Biochemist: The target is endonuclease VII from Icepovirus, and the binder is a 94-residue minibinder.

Target: MQTEAQKRWYEENKEHHREMGRKWAMENPESTSLIKLRHRLKKNYGMTLEEYNRMVESCNNQCQICGHTPDGSKLDTRLCVDHNHETGEVRGLICRRCNLMLGYAIDNPEILTNAIKYLLK

Starting binder: GLRELVEELVEGFESEPLKELVSQVGEVIQQYIDESENGQLVTPGATVEELVAELYQEIGRVFDDREDELSEEDLIQYMKAVNELLEEFKEEMQ

Co-folded model of the target and the binder:
């Protein structure tokens, strides 16, 4: 009986916590987006949101490859953190398109150089 | 403060996954305290109640990854610990 009451209490408390968090997230989508960004920055790069914001200011919110400024929409929200896969060091901030471009080139400068030569033919 | 409460709670546990998970939750909560003191909160001007709601989301994410590691008894101890840590958070933020 006491164990069953404790289990019921646990389930009710768990559901309460989840409901409160879910309600808040639905009511605060911009804050939720920033919290998710903060989590990813810490997990992937050991970086704080303040450090990220300083980097954004340092590059004037412009992609360090193409100069694009994100418009803040869902598909163009913020600059991506780019890092050197070999050293783990953050290289800078680039837009989503340039990030994808580097990924498709496997971060290989020779491929990018050859693509330039091809385009200049 | 919060760090002392985490140490006290963890010392009373026998389950290693429970100790690790409660410590991890404590680190999440401490981050909010530190950010508030430094003026670096993601939601500047948020009330303590709003910060607790944010914490429910963050703590839930941490918990969902590790829920399977805990016995039924551990889950009950975990939830009690979380409630105590959140009450301490509210007190430190006042």
């Amino acid at each position: 009986m006491q164990t069953e009451a404790q289990k019921r209490w646990y389930e009710e408390n768990k559901e309460h916590h989840r409901e409160m968090g879910r309600k808040w997230a639905m009511e605060n989508p911009e804050s939720t987006s920033l919290i998710k960004l903060r989590h990813r920055l810490k997990k992937n790069y050991g970086m704080t949101l303040e450090e990220y914001n300083r980097m954004v200011e340092s590059c004037n919110n412009q992609c360090q490859i193409c100069g694009h400024t994100p418009d803040g929409s869902k598909l163009d929200t913020r600059l991506c953190v780019d890092h050197n896969h070999e050293t783990g060091e953050v290289r800078g901030l680039i837009c989503r398109r340039c990030n994808l471009m580097l990924g498709y080139a496997i971060d290989n400068p020779e491929i990018l150089t050859n693509a330039i030569k091809y385009l200049l033919k | 403060g919060l760090r002392e409460l985490v140490e006290e709670l963890v010392e009373g546990f026998e389950s290693e996954p429970l100790k690790e998970l409660v410590s991890q939750v404590g680190e999440v909560i401490q981050q909010y305290i530190d950010e508030s003191e430094n003026g670096q909160l993601v939601t500047p001007g948020a009330t303590v109640e709003e910060l607790v709601a944010e914490l429910y989301q963050e703590i839930g994410r941490v918990f969902d990854d590790r829920e399977d590691e805990l016995s039924e008894e551990d889950l009950i101890q975990y939830m009690k610990a979380v409630n105590e840590l959140l009450e301490e958070f509210k007190e430190e933020m006042q």

Where is the site?

Structural biologist: It runs along the target's helices, from Q6 to L49, mixing aromatic, aliphatic and basic side chains. All contacts and outcomes here are predictions from modeled complexes, not measurements.

Biochemist: What does the binder swap Q57→F do?

Structural biologist: It is predicted to boost binding greatly. In helix 3, glutamine hydrogen-bonds to the backbone of target G21. Phenylalanine lies against target G21, W24, A25, T32 and I35, probably filling a nonpolar hollow. This becomes the parent sequence, the best so far, on which further swaps build.

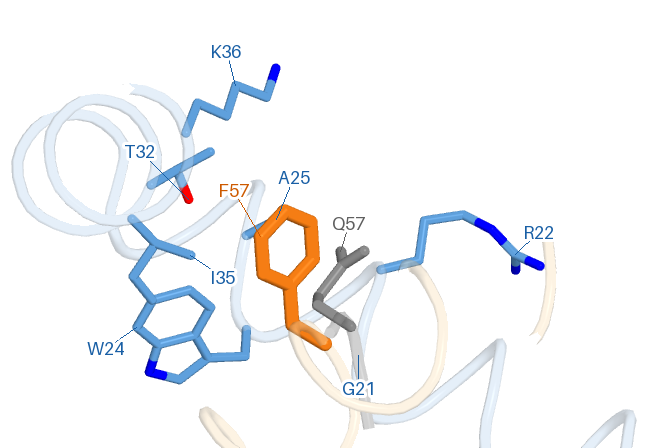
Q57→F, old side chain gray and new orange, with target G21, W24 and I35 in blue. Here and below, any dashes link polar atoms that lie close in one sampled model; some don't hold up in repeat predictions, and the text doesn't count them.

Biochemist: And E58→Y, E67→Q and N83→W?

Structural biologist: The step is computed to be unfavorable, so the parent stays. Tyrosine reaches target H39 but gives up a salt bridge to R38. Glutamine loses the bridges to target K14 and R18, and tryptophan loses hydrogen bonds to N13 and H17. Lost charge pairing may be the cost.

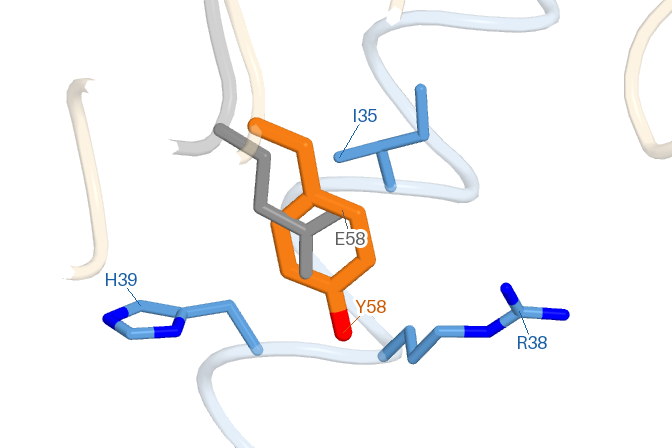
E58→Y beside target I35, R38 and H39.

Biochemist: What about T43→M, A53→S and V82→L?

Structural biologist: This is expected to be a weaker binder. Loop position 43 trades a hydrogen bond to target S31 for contact with W24, while the other two keep their partners. Binder V42 also leaves target L34, suggesting a disturbed loop.

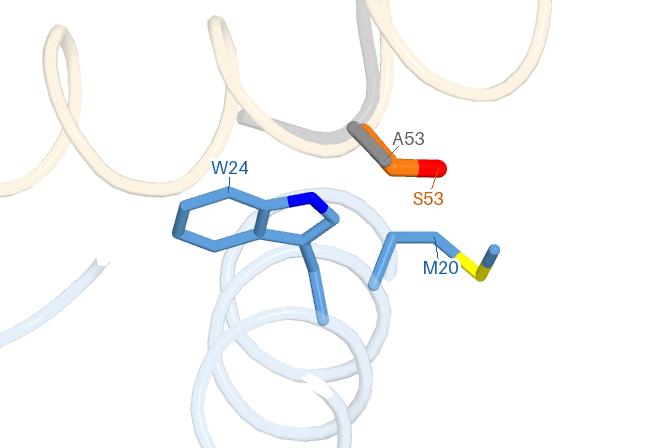
A53→S beside target M20 and W24.

Biochemist: Y56→D?

Structural biologist: It is predicted to be neutral and is not kept. Aspartate still touches target H17 and M20 and adds a hydrogen bond to H17, so the ring seems dispensable.

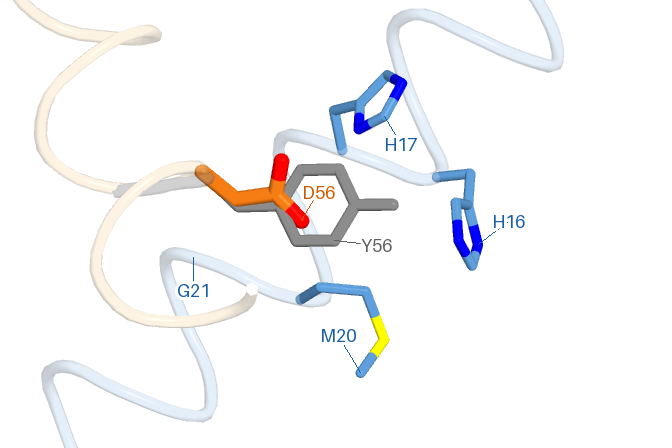
Y56→D beside target H17 and M20.

Biochemist: How do D64→W, M79→Q and K80→W fare?

Structural biologist: They are predicted to be strongly deleterious. In the parent, D64 pairs with target R18, M79 nestles among target W9, Y10, N13, K14 and H17, and K80 rests on target W9. The variant cannot be placed reliably, and no single swap can be blamed.

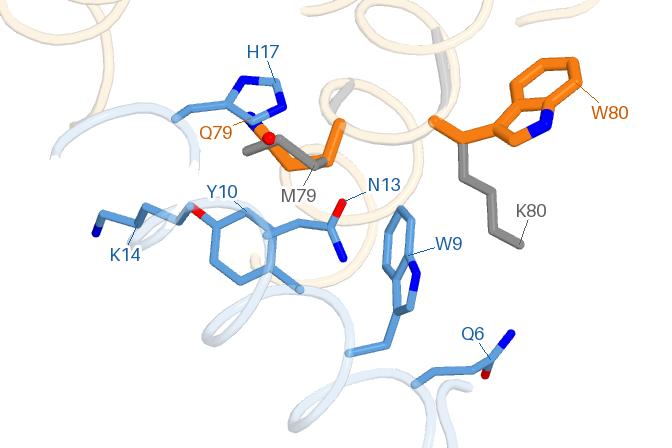
M79→Q and K80→W, overlaid on the parent's pose, with target W9, Y10 and H17.

Biochemist: And K80→A alone?

Structural biologist: The score is about level, so the parent stands. Alanine scarcely reaches target W9, suggesting that this helix 4 contact contributes little.

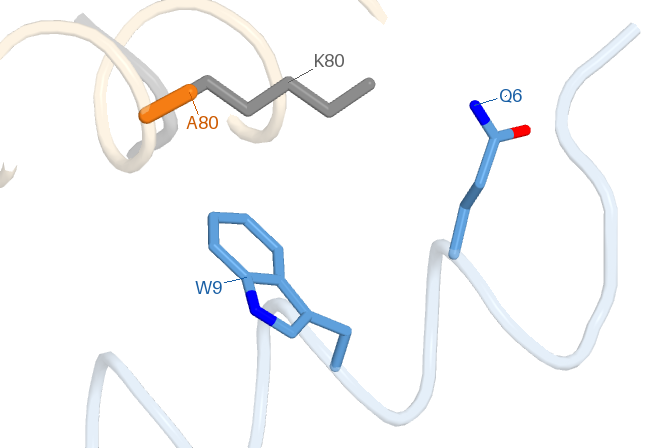
K80→A beside target Q6 and W9.

Biochemist: E54→H?

Structural biologist: It is predicted to diminish binding. Both side chains touch target W24 and I35, so local contacts don't explain it. The binder's loop does lose its hold on target S31, which may matter.

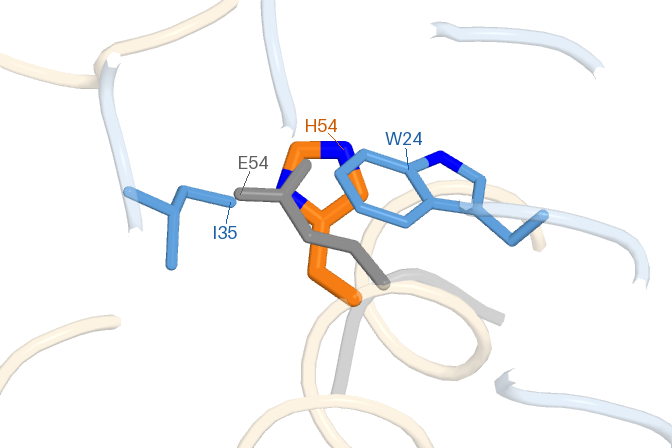
E54→H beside target W24 and I35.

Biochemist: What of Q31→R, V42→I and N83→G?

Structural biologist: This step is computed to be favorable, and all three enter the parent sequence. Arginine, in helix 2, leans on target R38 despite their like charges. Isoleucine retains valine's contacts with target S31 and L34, and glycine drops the hydrogen bonds to N13 and H17. New contacts elsewhere, with target K36 and H39, may help, but the credit belongs to the group.

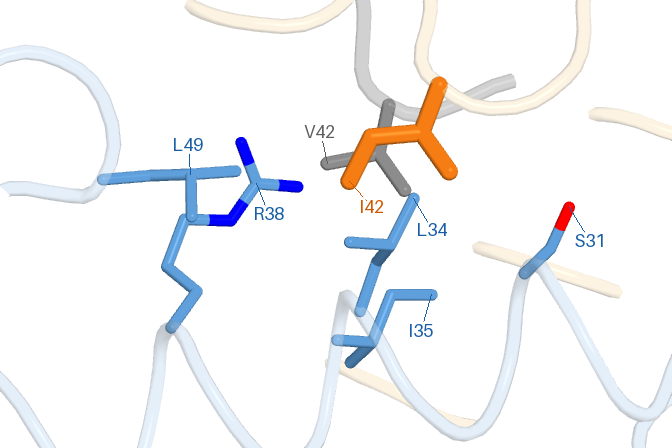
V42→I beside target S31, L34 and I35.

Biochemist: F57→V?

Structural biologist: That is expected to be a far weaker binder. Valine keeps target G21 and W24 but loses A25, T32, I35 and K36. It is nonpolar, yet apparently too small to fill the hollow.

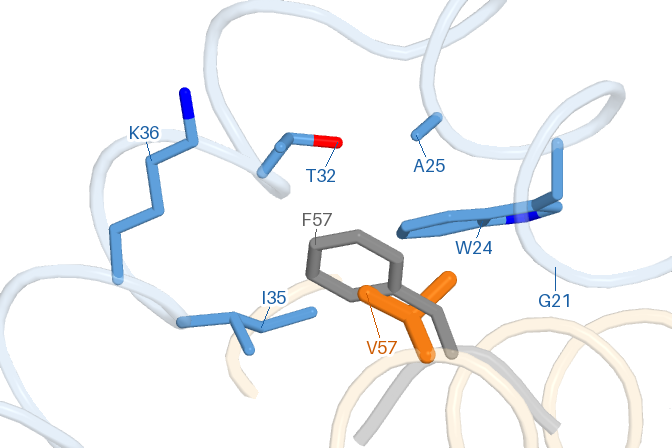
F57→V with target G21, W24, T32 and I35.

Biochemist: And R61→L?

Structural biologist: It is predicted to be beneficial and joins the parent sequence. Both side chains reach from helix 3 to target K36 and H39. Leucine plausibly preserves the packing while removing a positive charge from a basic neighborhood.

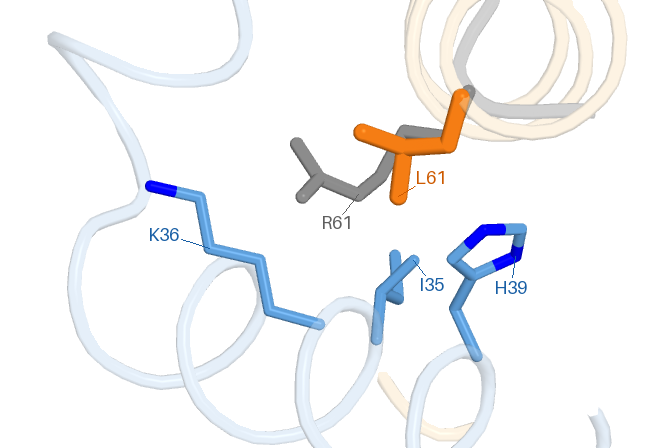
R61→L beside target K36 and H39.

Biochemist: What happens with E54→I, E67→G and L75→R?

Structural biologist: The variant is inferior by the score. Isoleucine keeps target W24 but loses I35, glycine forfeits the salt bridges to K14 and R18, and arginine only grazes Y10, where leucine sits snugly. Any of these losses could contribute.

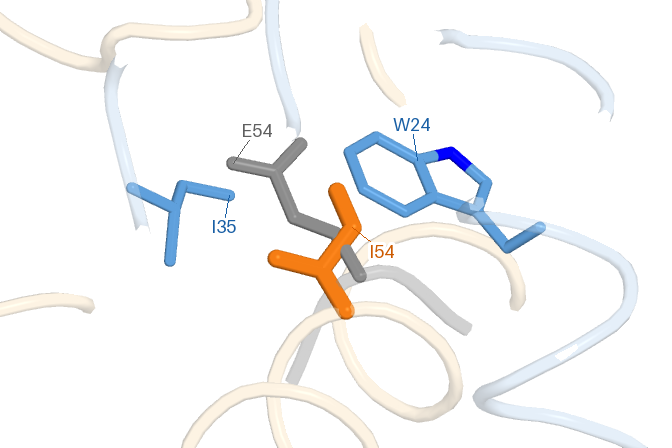
E54→I beside target W24 and I35.

Biochemist: Y56→F, D65→K and M79→F?

Structural biologist: They are predicted to diminish binding sharply, and no dependable pose emerges. The parent's Y56 touches target H17 and M20, and its D65 bonds to target H39 and K43. Lysine might repel that K43, and a rigid ring might not fit methionine's niche by target W9 and Y10, but neither effect is isolated.

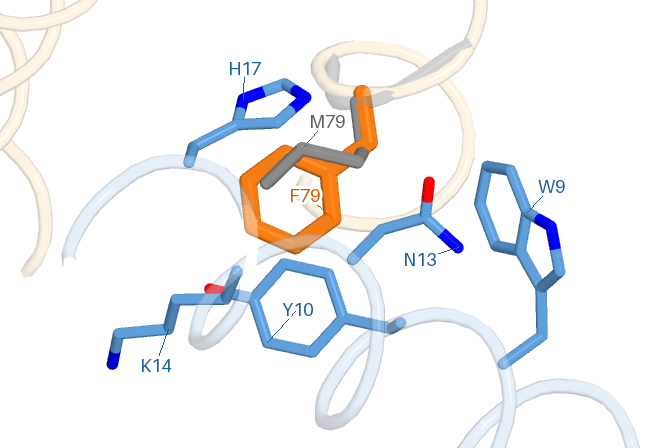
M79→F, overlaid on the parent's pose, with target W9, Y10 and H17.

Biochemist: How about A53→P, E54→Q and Y56→M?

Structural biologist: Together they are computed to be neutral and are left behind. Proline adds target M20 to its W24 contact, methionine keeps H17 but loses M20, and glutamine retains W24 and I35. The shifts may offset each other.

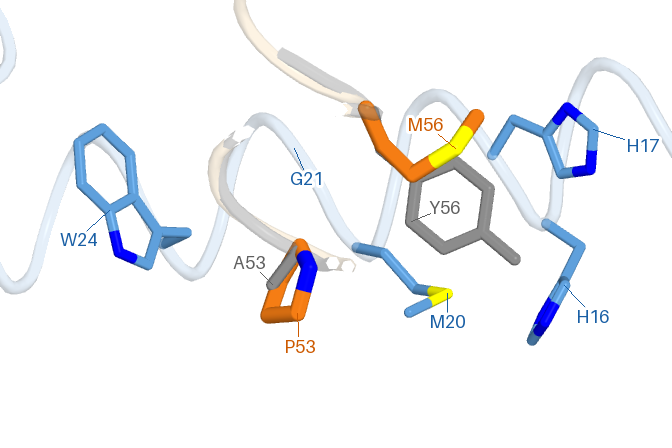
Y56→M and A53→P with target H17, M20 and W24.

Biochemist: I42→L, E67→K and I76→W?

Structural biologist: This step is predicted to be deleterious. Leucine shifts from target S31 and I35 toward R38, and tryptophan trades target Y10 for Q2 and W9. Lysine replaces the bridges to target K14 and R18 with a positive charge near R18, a likely penalty.

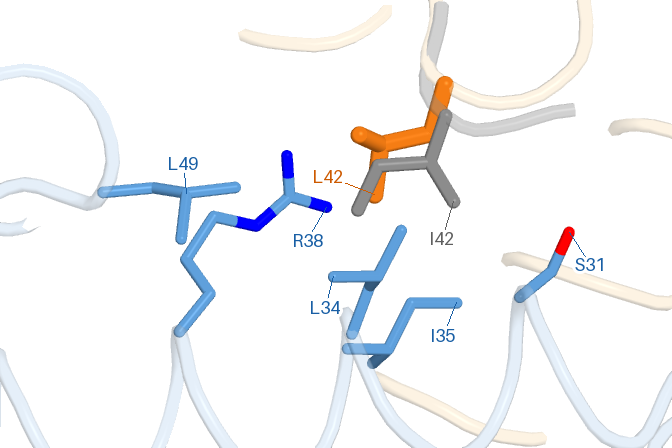
I42→L with target S31, L34 and R38.

Biochemist: And G83→N?

Structural biologist: Predicted binding is essentially unchanged, so glycine stays. Asparagine restores the hydrogen bonds to target N13 and H17, which perhaps only repay the cost of displacing water.

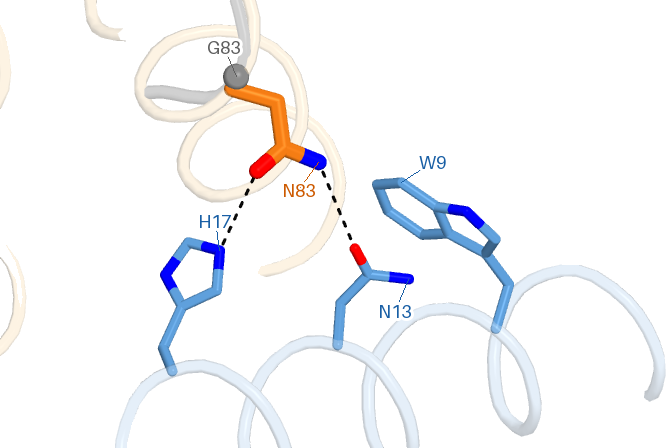
G83→N beside target N13 and H17.

Biochemist: What about R31→Y, L61→S and F63→Y?

Structural biologist: They are computed to be highly unfavorable. Binder Y31 gains hydrogen bonds to target R38 and E50, and binder Y63 gains one to target Y10. However, serine loses target K36 and H39, while binder E35 and D65 lose bonds to target R38 and H39, respectively. Those losses seem to outweigh the gains.

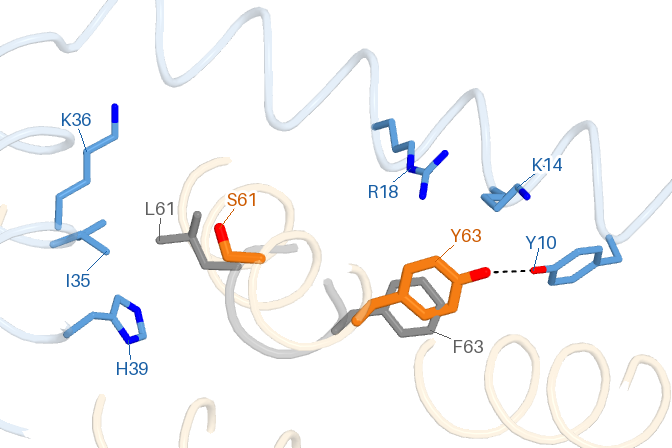
F63→Y and L61→S with target Y10, K14, K36 and H39.

Biochemist: Which design ranks highest overall?

Structural biologist: The one carrying Q31→R, V42→I, Q57→F, R61→L and N83→G, which is expected to be a far stronger binder than the start.

Its sequence: GLRELVEELVEGFESEPLKELVSQVGEVIQRYIDESENGQLITPGATVEELVAELYFEIGLVFDDREDELSEEDLIQYMKAVGELLEEFKEEMQ

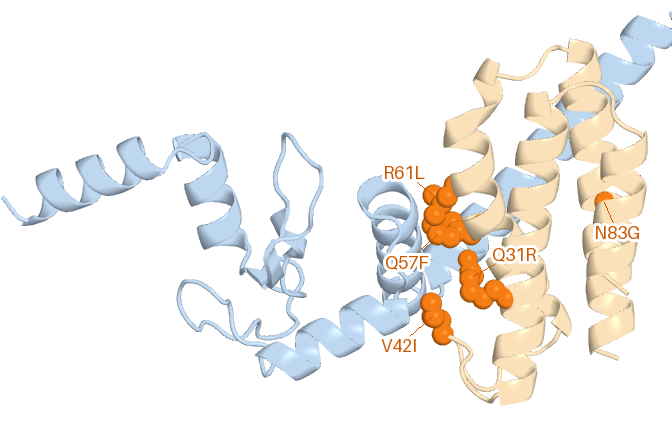
The final complex, target pale blue and binder pale orange, with side chains changed from the start as orange spheres.

Biochemist: So what does this target want?

Structural biologist: Most clearly, the predictions favor a large nonpolar ring at binder position 57, against target W24 and I35, and leucine over arginine at 61. Grouped swaps suggest keeping binder acids at 35, 58, 64, 65 and 67, facing target K14, R18, R38 and K43. They also suggest keeping the nonpolar contacts of binder I42, L75 and M79. Binder positions 56, 80 and 83 look tolerant. The predictions argue against shrinking 57, placing histidine at 54 and, less certainly, removing or reversing those negative charges. Extra hydrogen bonds alone do not reliably improve predicted binding.